Designing a nanobody against an IS66 accessory protein

A phenylalanine, the only aromatic residue in the binding site, sits where a proline-rich loop runs into a strand. It belongs to our target, the IS66 family insertion sequence element accessory protein TnpB from a Polyangiaceae bacterium. All structures and binding effects here come from computation, and none is an experimental finding.

Target sequence: MLDLFIPRQINKVLIYPKPISMRWGTTRLRSFCADTLGVEPQPDMAFLFTNKKQDTLLLYLVSEDGDQTLMKKLDRGAFMVPTAQPDGPPFVSVRRSALSKLFR

Starting nanobody: EVQLQASGGGFVQPGGSLRLSCAASGATSSLLLAGWFRQAPGKEREFVSAIIPGGSEIHYYADSVKGRFTISRDNSKNTVYLQMNSLRAEDTATYYCAWGDEYSYGSDYDYWGQGTQVTVSS

Backbone model:
Amino acid sequence: MLDLFIPRQINKVLIYPKPISMRWGTTRLRSFCADTLGVEPQPDMAFLFTNKKQDTLLLYLVSEDGDQTLMKKLDRGAFMVPTAQPDGPPFVSVRRSALSKLFR
Amino acid sequence: EVQLQASGGGFVQPGGSLRLSCAASGATSSLLLAGWFRQAPGKEREFVSAIIPGGSEIHYYADSVKGRFTISRDNSKNTVYLQMNSLRAEDTATYYCAWGDEYSYGSDYDYWGQGTQVTVSS
Repeated sequence: MLDLFIPRQINKVLIYPKPISMRWGTTRLRSFCADTLGVEPQPDMAFLFTNKKQDTLLLYLVSEDGDQTLMKKLDRGAFMVPTAQPDGPPFVSVRRSALSKLFR
Repeated sequence: EVQLQASGGGFVQPGGSLRLSCAASGATSSLLLAGWFRQAPGKEREFVSAIIPGGSEIHYYADSVKGRFTISRDNSKNTVYLQMNSLRAEDTATYYCAWGDEYSYGSDYDYWGQGTQVTVSS
């Protein structure tokens, strides 16, 4: 079971279904969300990213006092990346309750 | 089971407006994502717009309709609307509403309406 800390105020998680560098900082992540995903980060949402191997998760979120990232490296298994529709938004939106289904 | 009823289509001149409605009924408590798609005869179905609920509601539009179409939903959250302004001949299509369940993988839409015809003609 995937054990990923998500603050209580988060009610939706936006998953980018393509790999990114796990070395991106908050400035790069914020601009990526706004410019590429078309979603300005808000306190009730979190953004979830992974690497090519899908063994590292990067959670990006904003709060009243700044931006945060949380990185989780899986010892075994892989994060199960959902498939976005080819002609729709470049992300997949899930409720926080569905996150546990994203582990293989 | 969830059933969707799309309505509001019709014939309109270029530059005109229409408002489409999509009402969901049945076991609707797990519905999360709603969207509009369209299909012209002989063409592939294409994405038009989506709405993702929450305190910070997300409205997403295909490039071809940005600035002309507005997606919204009612207070009960069981009806979604598409306001279509500045309509063009290329907007002529059957418009389908679709809803995704919280257990689908996000942009997968589990339930589809029968569609409503929009015809933009001089």

Residues are numbered sequentially along each chain, without an antibody numbering scheme. Every change is in the nanobody, and each variant is compared with the parent sequence, the best design up to that point.

1. What do Ile58→Thr in CDR2 and Gly106→Tyr in CDR3 do? Prediction: binding is much weaker, and no reliable complex emerges. In the parent sequence, Ile58 rests against the target's Leu14, Val39 and Met45, while Gly106 has no lasting contact. Threonine may be too polar for that hydrophobic patch, though the bulky tyrosine could also be responsible.

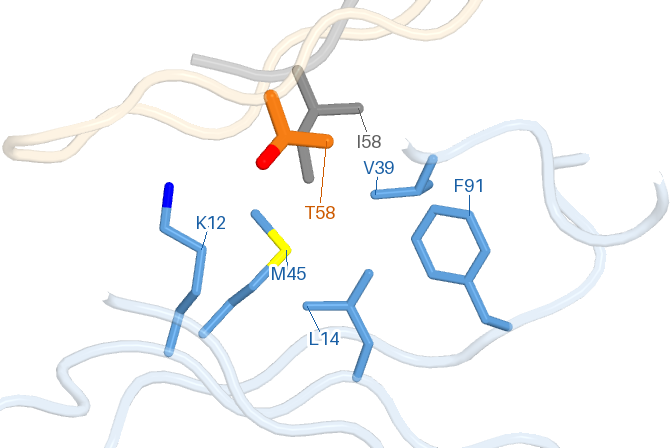
Ile58→Thr beside the target's Leu14, Val39 and Met45, with the old side chain gray, the new one orange and target residues blue. These views use one predicted model apiece and draw its polar contacts as dashes; a bond that most other predictions lack is treated as absent in the text.

2. How does the nanobody fare with Gly55→Ser and Ser56→Gly in CDR2, plus Glu102→Ser in CDR3? Prediction: it binds far worse, with no dependable pose. The original Gly55 and Ser56 both hydrogen-bond to the target's Asp44, and Glu102 lies against the target's Arg95. Moving the serine one place along may disrupt the bonds to Asp44, but the lost glutamate could matter too.

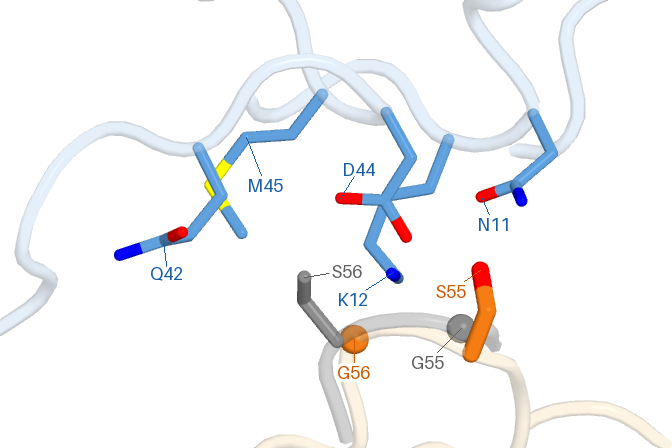
Gly55→Ser and Ser56→Gly on the parent's pose, near the target's Lys12, Gln42 and Asp44.

3. What follows from Leu31→Pro in CDR1, Gly55→Arg and Ser107→Ala in CDR3? Prediction: the set is damaging and leaves the pose uncertain. The backbones of Leu31 and Gly55 hydrogen-bond to the target's Arg95 and Asp44 respectively, while Ser107 only grazes its Thr83 and Gln85. Adding proline and removing glycine both restrict the backbone, which might disturb those bonds.

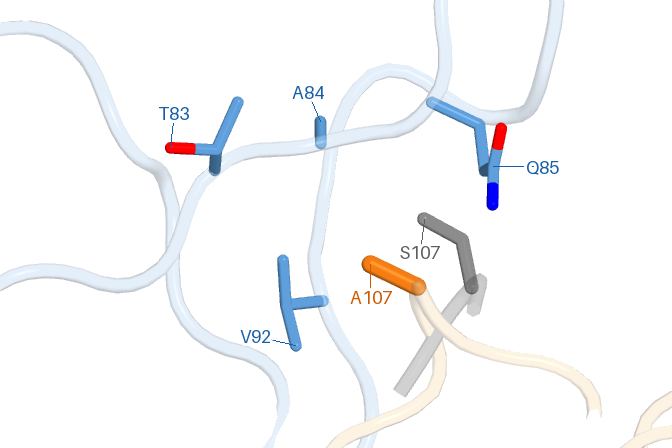
Ser107→Ala near the target's Thr83, Gln85 and Val92.

4. What about Ile58→Asp with Ser107→Ile? Prediction: the pair is severely damaging, and the model finds no convincing complex. Aspartate would bring a charge to the target's Leu14, Val39 and Met45, where it would shed water without finding a partner. That is a plausible cause, although the change at 107 is not tested separately.

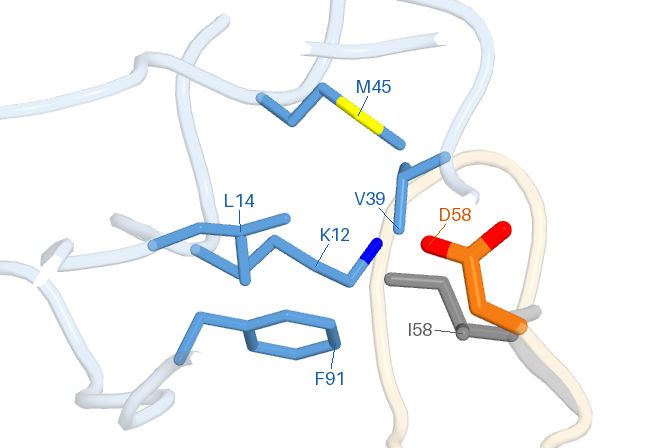
Ile58→Asp on the parent's pose, facing the target's Leu14, Val39 and Met45.

5. How do Leu31→Ile, Pro53→Phe in CDR2 and Gly106→Ser affect binding? Prediction: they are advantageous, and this variant becomes the parent sequence. Ile31 gives up the backbone bond to the target's Arg95, Phe53 only brushes the target's Lys12, as proline did, and Ser106 has no stable contact. Nearby, the nanobody's Gly54 gains a backbone bond to Lys12 as Gly55 loses its bond to Asp44. These contacts do not clearly explain the gain.

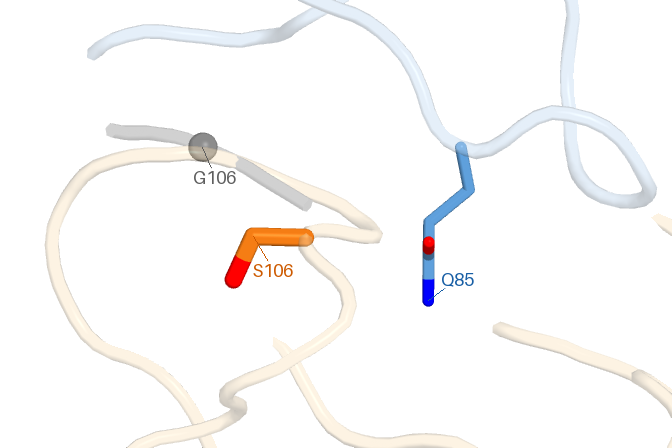
Gly106→Ser near the target's Gln85, with the old binder laid onto the new pose.

6. What happens when CDR2 takes Gly54→Asp, Gly55→Tyr and Ile58→Trp? Prediction: binding is far weaker, with no trustworthy pose. Both glycines lie by the target's Lys12, and Gly54 bonds to it through the backbone. Replacing them may strain the loop, while tryptophan, though hydrophobic, may be too large for the patch that isoleucine covers.

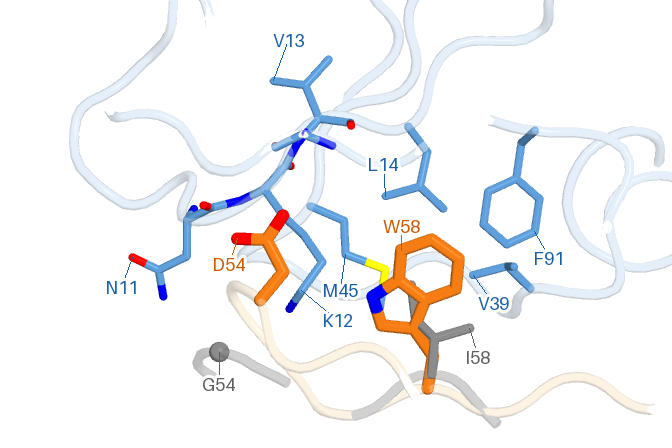
Ile58→Trp and Gly54→Asp on the parent's pose, with the target's Lys12, Leu14, Val39 and Met45.

7. What is the effect of Ser56→Ala with Ser104→Asp in CDR3? Prediction: the variant binds much worse and has no well-defined pose. Ser56 bonds to the target's Lys12 and Asp44 through its backbone, and to Asp44 through its hydroxyl, which alanine lacks. Since Ser104 only skims the target's Ser93, the missing hydroxyl is the likelier cause, though the added charge may contribute.

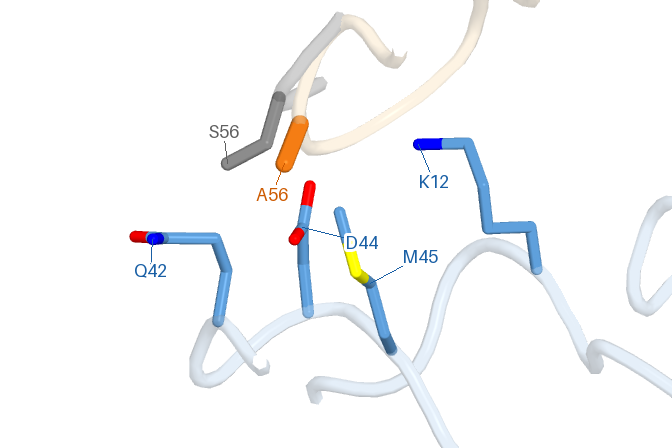
Ser56→Ala on the parent's pose, beside the target's Lys12, Gln42 and Asp44.

8. What comes of Leu32→Tyr in CDR1 and Tyr105→Leu in CDR3? Prediction: binding is stronger, and both changes are carried forward. Leu32 packs only against the target's Arg95, whereas tyrosine reaches Lys12, Ser93, Val94 and Arg95 and hydrogen-bonds to Ser93 and the Val94 backbone. Leu105 settles against the target's Val92, Val94 and Leu102, where Tyr105 had no steady hold. The nanobody's Phe53 and Ser107 also gain bonds to the target's Lys12 and Thr83 respectively. Either change, or both, may help by covering more of the strand.

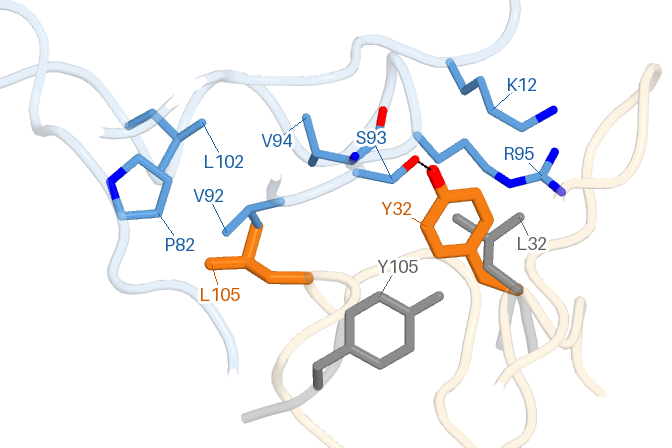
Tyr105→Leu and Leu32→Tyr along the target's Val92, Ser93, Val94 and Arg95, with the old binder laid onto the new pose.

9. How does Gly54→Gln with Ser106→Pro turn out? Prediction: it is strongly damaging. In the current parent sequence, Ser106 bonds to the backbone of the target's Ser93 through both its own backbone and its hydroxyl. Proline, with neither an amide hydrogen nor a hydroxyl, merely touches the target's Val94. Gln54 keeps the bond to Lys12 and reaches Arg95, but the nanobody's Phe53 and Tyr32 lose their bonds to Lys12 and Val94 respectively. The lost hydrogen bonds probably outweigh the new packing.

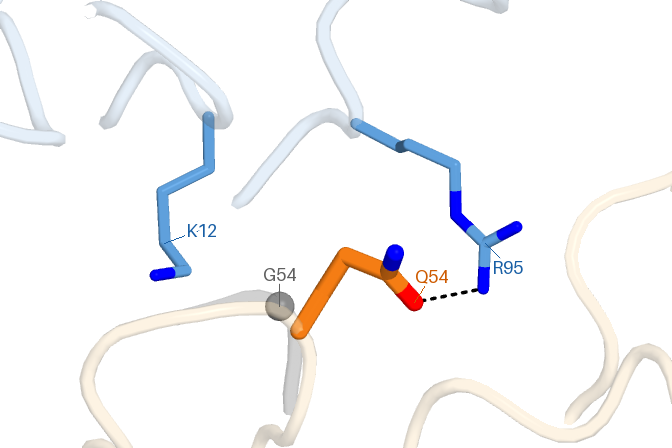
Gly54→Gln beside the target's Lys12 and Arg95.

10. What do Leu33→Tyr in CDR1 and Asp110→Arg in CDR3 bring? Prediction: the variant binds better and becomes the parent sequence. Neither position has a lasting target contact before or after, and the nanobody's Tyr32 even loses its bond to the target's Val94 backbone. The contacts leave the gain unexplained, though an effect on loop shape is possible.

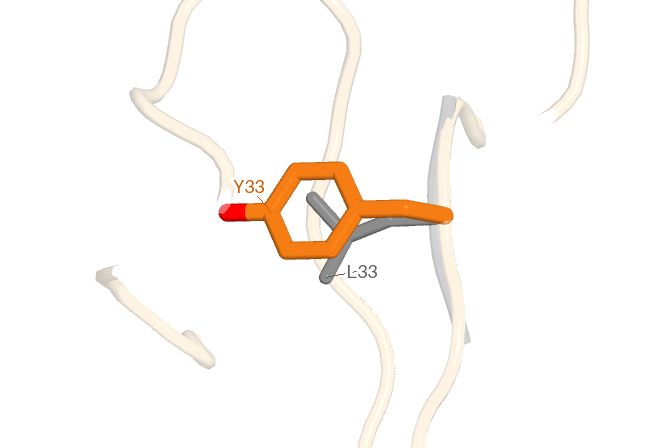
Leu33→Tyr, with no target residue close enough to be drawn.

11. What if Tyr103→Phe in CDR3 accompanies Ser107→Ile? Prediction: binding is weaker. Ser107 hydrogen-bonds to the target's Thr83 and Gln85 and packs against Val92, and isoleucine trades all this for contact with Pro89. Phe103 gains a backbone bond to the target's Lys101, which tyrosine only grazed. The result suggests that a small polar residue suits position 107.

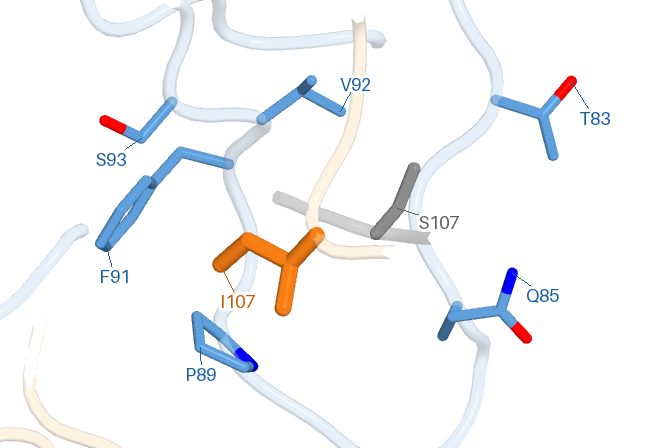
Ser107→Ile among the target's Thr83, Gln85, Pro89 and Val92.

12. How do Tyr103→Glu and Ser106→Asp compare with the parent sequence? Prediction: they bind worse. Glu103 forms a salt bridge with the target's Lys101, but Asp106 loses serine's bonds to the target's Ser93 and only brushes Pro82, Thr83 and Val92. The new charge pair apparently cannot make up for the lost pairing with the strand.

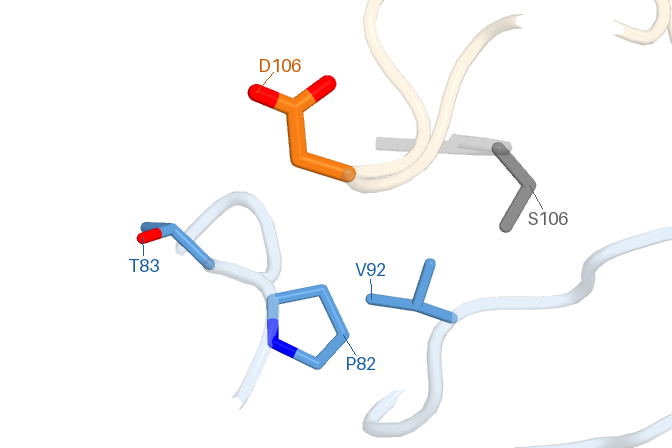
Ser106→Asp near the target's Pro82, Thr83 and Val92, with the old binder laid onto the new pose.

13. What results from Tyr32→Arg, Ser56→Gln and Ser106→Tyr? Prediction: binding is much weaker. Arg32 gives up most of tyrosine's contacts and sets a positive charge beside the target's Arg95. Gln56 keeps the backbone bonds but loses the side-chain bond to the target's Asp44, and Tyr106 leaves the target's Ser93 for Pro82 and Thr83. Any of the three could be costly.

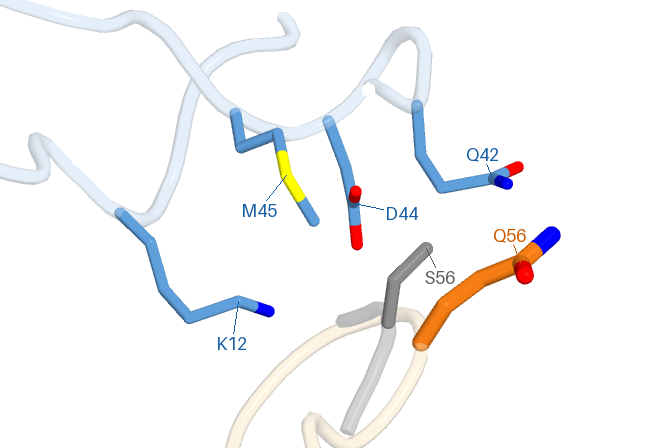
Ser56→Gln beside the target's Lys12, Gln42 and Asp44.

14. How does CDR3 respond to Glu102→Arg and Tyr103→Ile? Prediction: the pair is highly damaging. Glu102 forms a salt bridge with the target's Arg95, whereas arginine stays alongside it with a like charge, which is probably unfavorable. Ile103 has no stable contact, and farther away the nanobody's framework Phe47 loses its backbone bond to the target's Asp87.

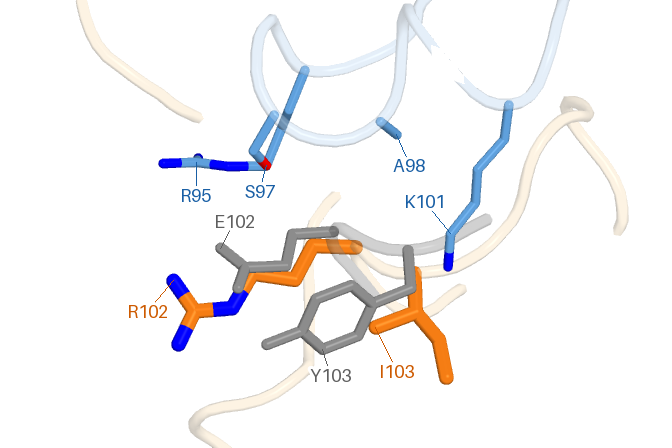
Glu102→Arg and Tyr103→Ile near the target's Arg95, Ala98 and Lys101.

15. What about Phe53→Ile, Gly54→Trp and Glu102→Asp? Prediction: the variant binds far worse. Asp102 preserves the salt bridge with the target's Arg95, and Trp54 keeps the bond to Lys12 while adding contact with Asn11 and Arg95. However, Ile53 loses its bond to Lys12, and the nanobody's Ile52 no longer packs there. Crowding in CDR2 is a reasonable inference, although the shorter acid at 102 may also play a part.

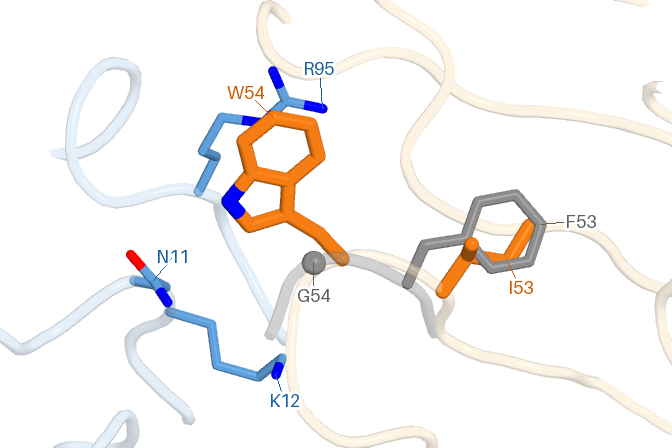
Gly54→Trp and Phe53→Ile beside the target's Asn11, Lys12 and Arg95.

16. What happens with Tyr32→Leu and Tyr103→Phe? Prediction: the combination is damaging. Leu32 touches only the target's Arg95, losing the Ser93 bond and the packing against Lys12, Ser93 and Val94. The nanobody's Glu102 also loses its salt bridge. Phe103 skims the target's Ala98 and Lys101 just as tyrosine does, so position 32 is the more likely cause.

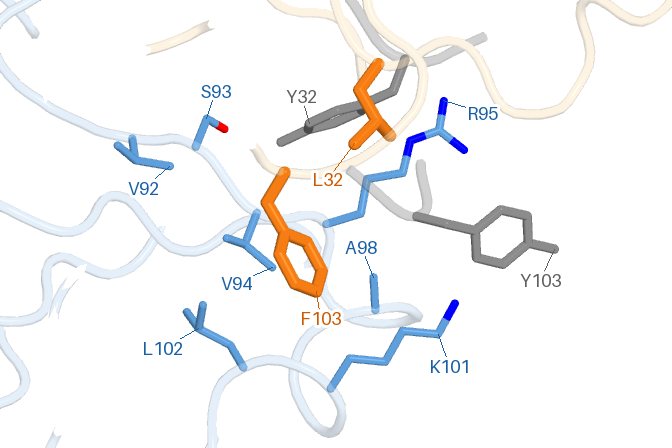
Tyr32→Leu and Tyr103→Phe with the target's Ser93, Val94, Arg95 and Lys101.

17. How do Gly54→Tyr and Ile58→Tyr fare? Prediction: binding is far weaker, and no reliable pose is found. One ring replaces the glycine bonded to the target's Lys12, and the other faces its Leu14, Val39 and Met45. Either place may lack the room, and every variant that replaces Gly54 has so far done much worse.

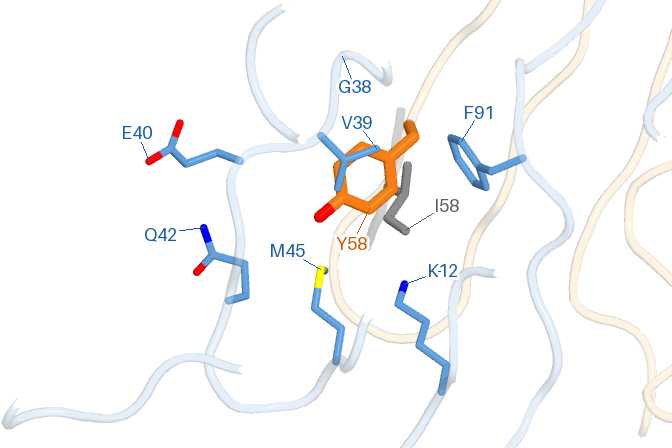
Ile58→Tyr near the target's Val39, Gln42, Met45 and Phe91.

18. What do Ile31→Arg and Ile58→Val do? Prediction: they are tolerated, with binding about unchanged, and the parent sequence stays. Ile31 only grazes the target's Arg95, and arginine makes no steady contact. Val58 keeps the target's Val39 and exchanges Leu14 and Met45 for Phe91. Valine is shaped like threonine but has no hydroxyl, which supports the idea that this patch prefers a compact hydrophobic side chain.

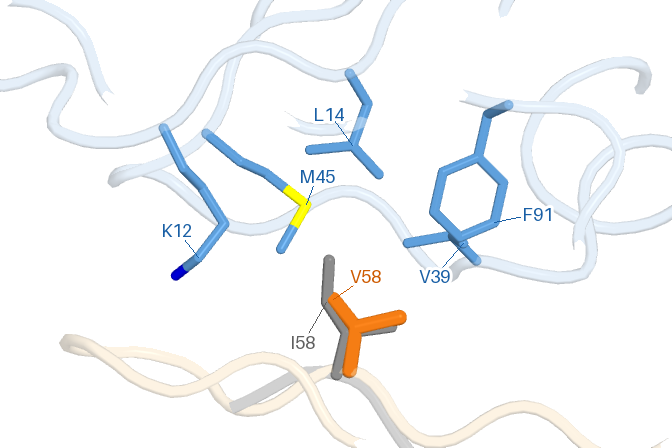
Ile58→Val among the target's Leu14, Val39, Met45 and Phe91.

19. What is the outcome of Ser30→Asp and Tyr32→Asp in CDR1, with Phe53→Thr? Prediction: the variant binds worse. Both aspartates form salt bridges with the target's Arg95, including one from the previously uninvolved position 30, and Thr53 retains the backbone bond to Lys12. But tyrosine's broad contact disappears, the nanobody's Glu102 loses its own bridge, and its Tyr60 slips off the target's Phe91. Extra acids seem a poor substitute for that packing.

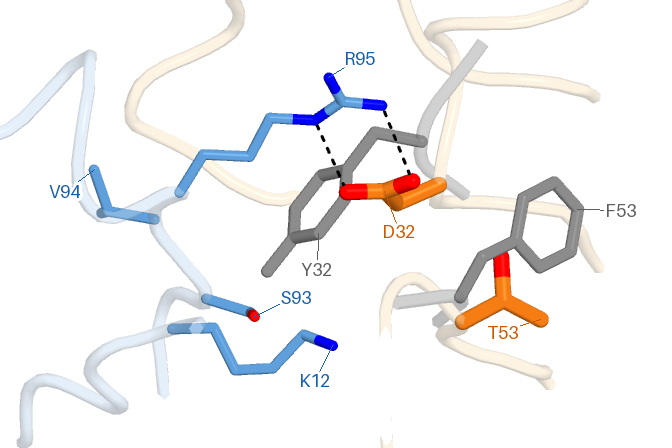
Tyr32→Asp and Phe53→Thr near the target's Lys12, Ser93, Val94 and Arg95.

The best design is variant 10, which carries Leu31→Ile, Leu32→Tyr, Leu33→Tyr, Pro53→Phe, Tyr105→Leu, Gly106→Ser and Asp110→Arg. It is predicted to bind far better than the starting nanobody, and its interface is modelled with confidence.

Final nanobody: EVQLQASGGGFVQPGGSLRLSCAASGATSSIYYAGWFRQAPGKEREFVSAIIFGGSEIHYYADSVKGRFTISRDNSKNTVYLQMNSLRAEDTATYYCAWGDEYSLSSDYRYWGQGTQVTVSS

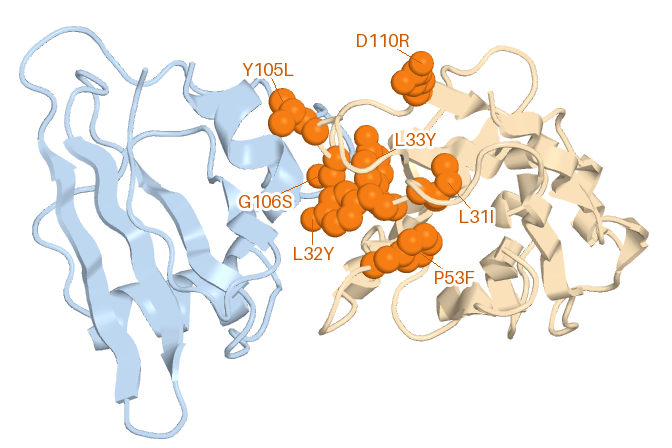
The final complex, with the target pale blue, the nanobody pale orange and side chains that differ from the start as orange spheres.

What does this target want from a binder? Every variant combines several changes, so preferences at single positions are inferences. Along the target's strand from Val92 to Arg95, the predictions favor tyrosine at nanobody position 32, leucine at 105 against the valines, and glutamate at 102 opposite Arg95. They also favor serines at 106 and 107, bonding to the target's Ser93, Thr83 and Gln85.

In CDR2, they favor glycines at 54 and 55, serine at 56 for the target's Asp44, and isoleucine or valine at 58 for the hydrophobic patch around its Val39. The nanobody's Ile52, Phe47 and Tyr60, never varied, complete the interface around the target's Phe91 and the loop before it.

The predictions argue against bulk at 54 and 55, polar or aromatic residues at 58, arginine at 32 or 102, and replacing the serines at 56, 106 and 107. They also discourage giving up packing or backbone hydrogen bonds to gain a new salt bridge.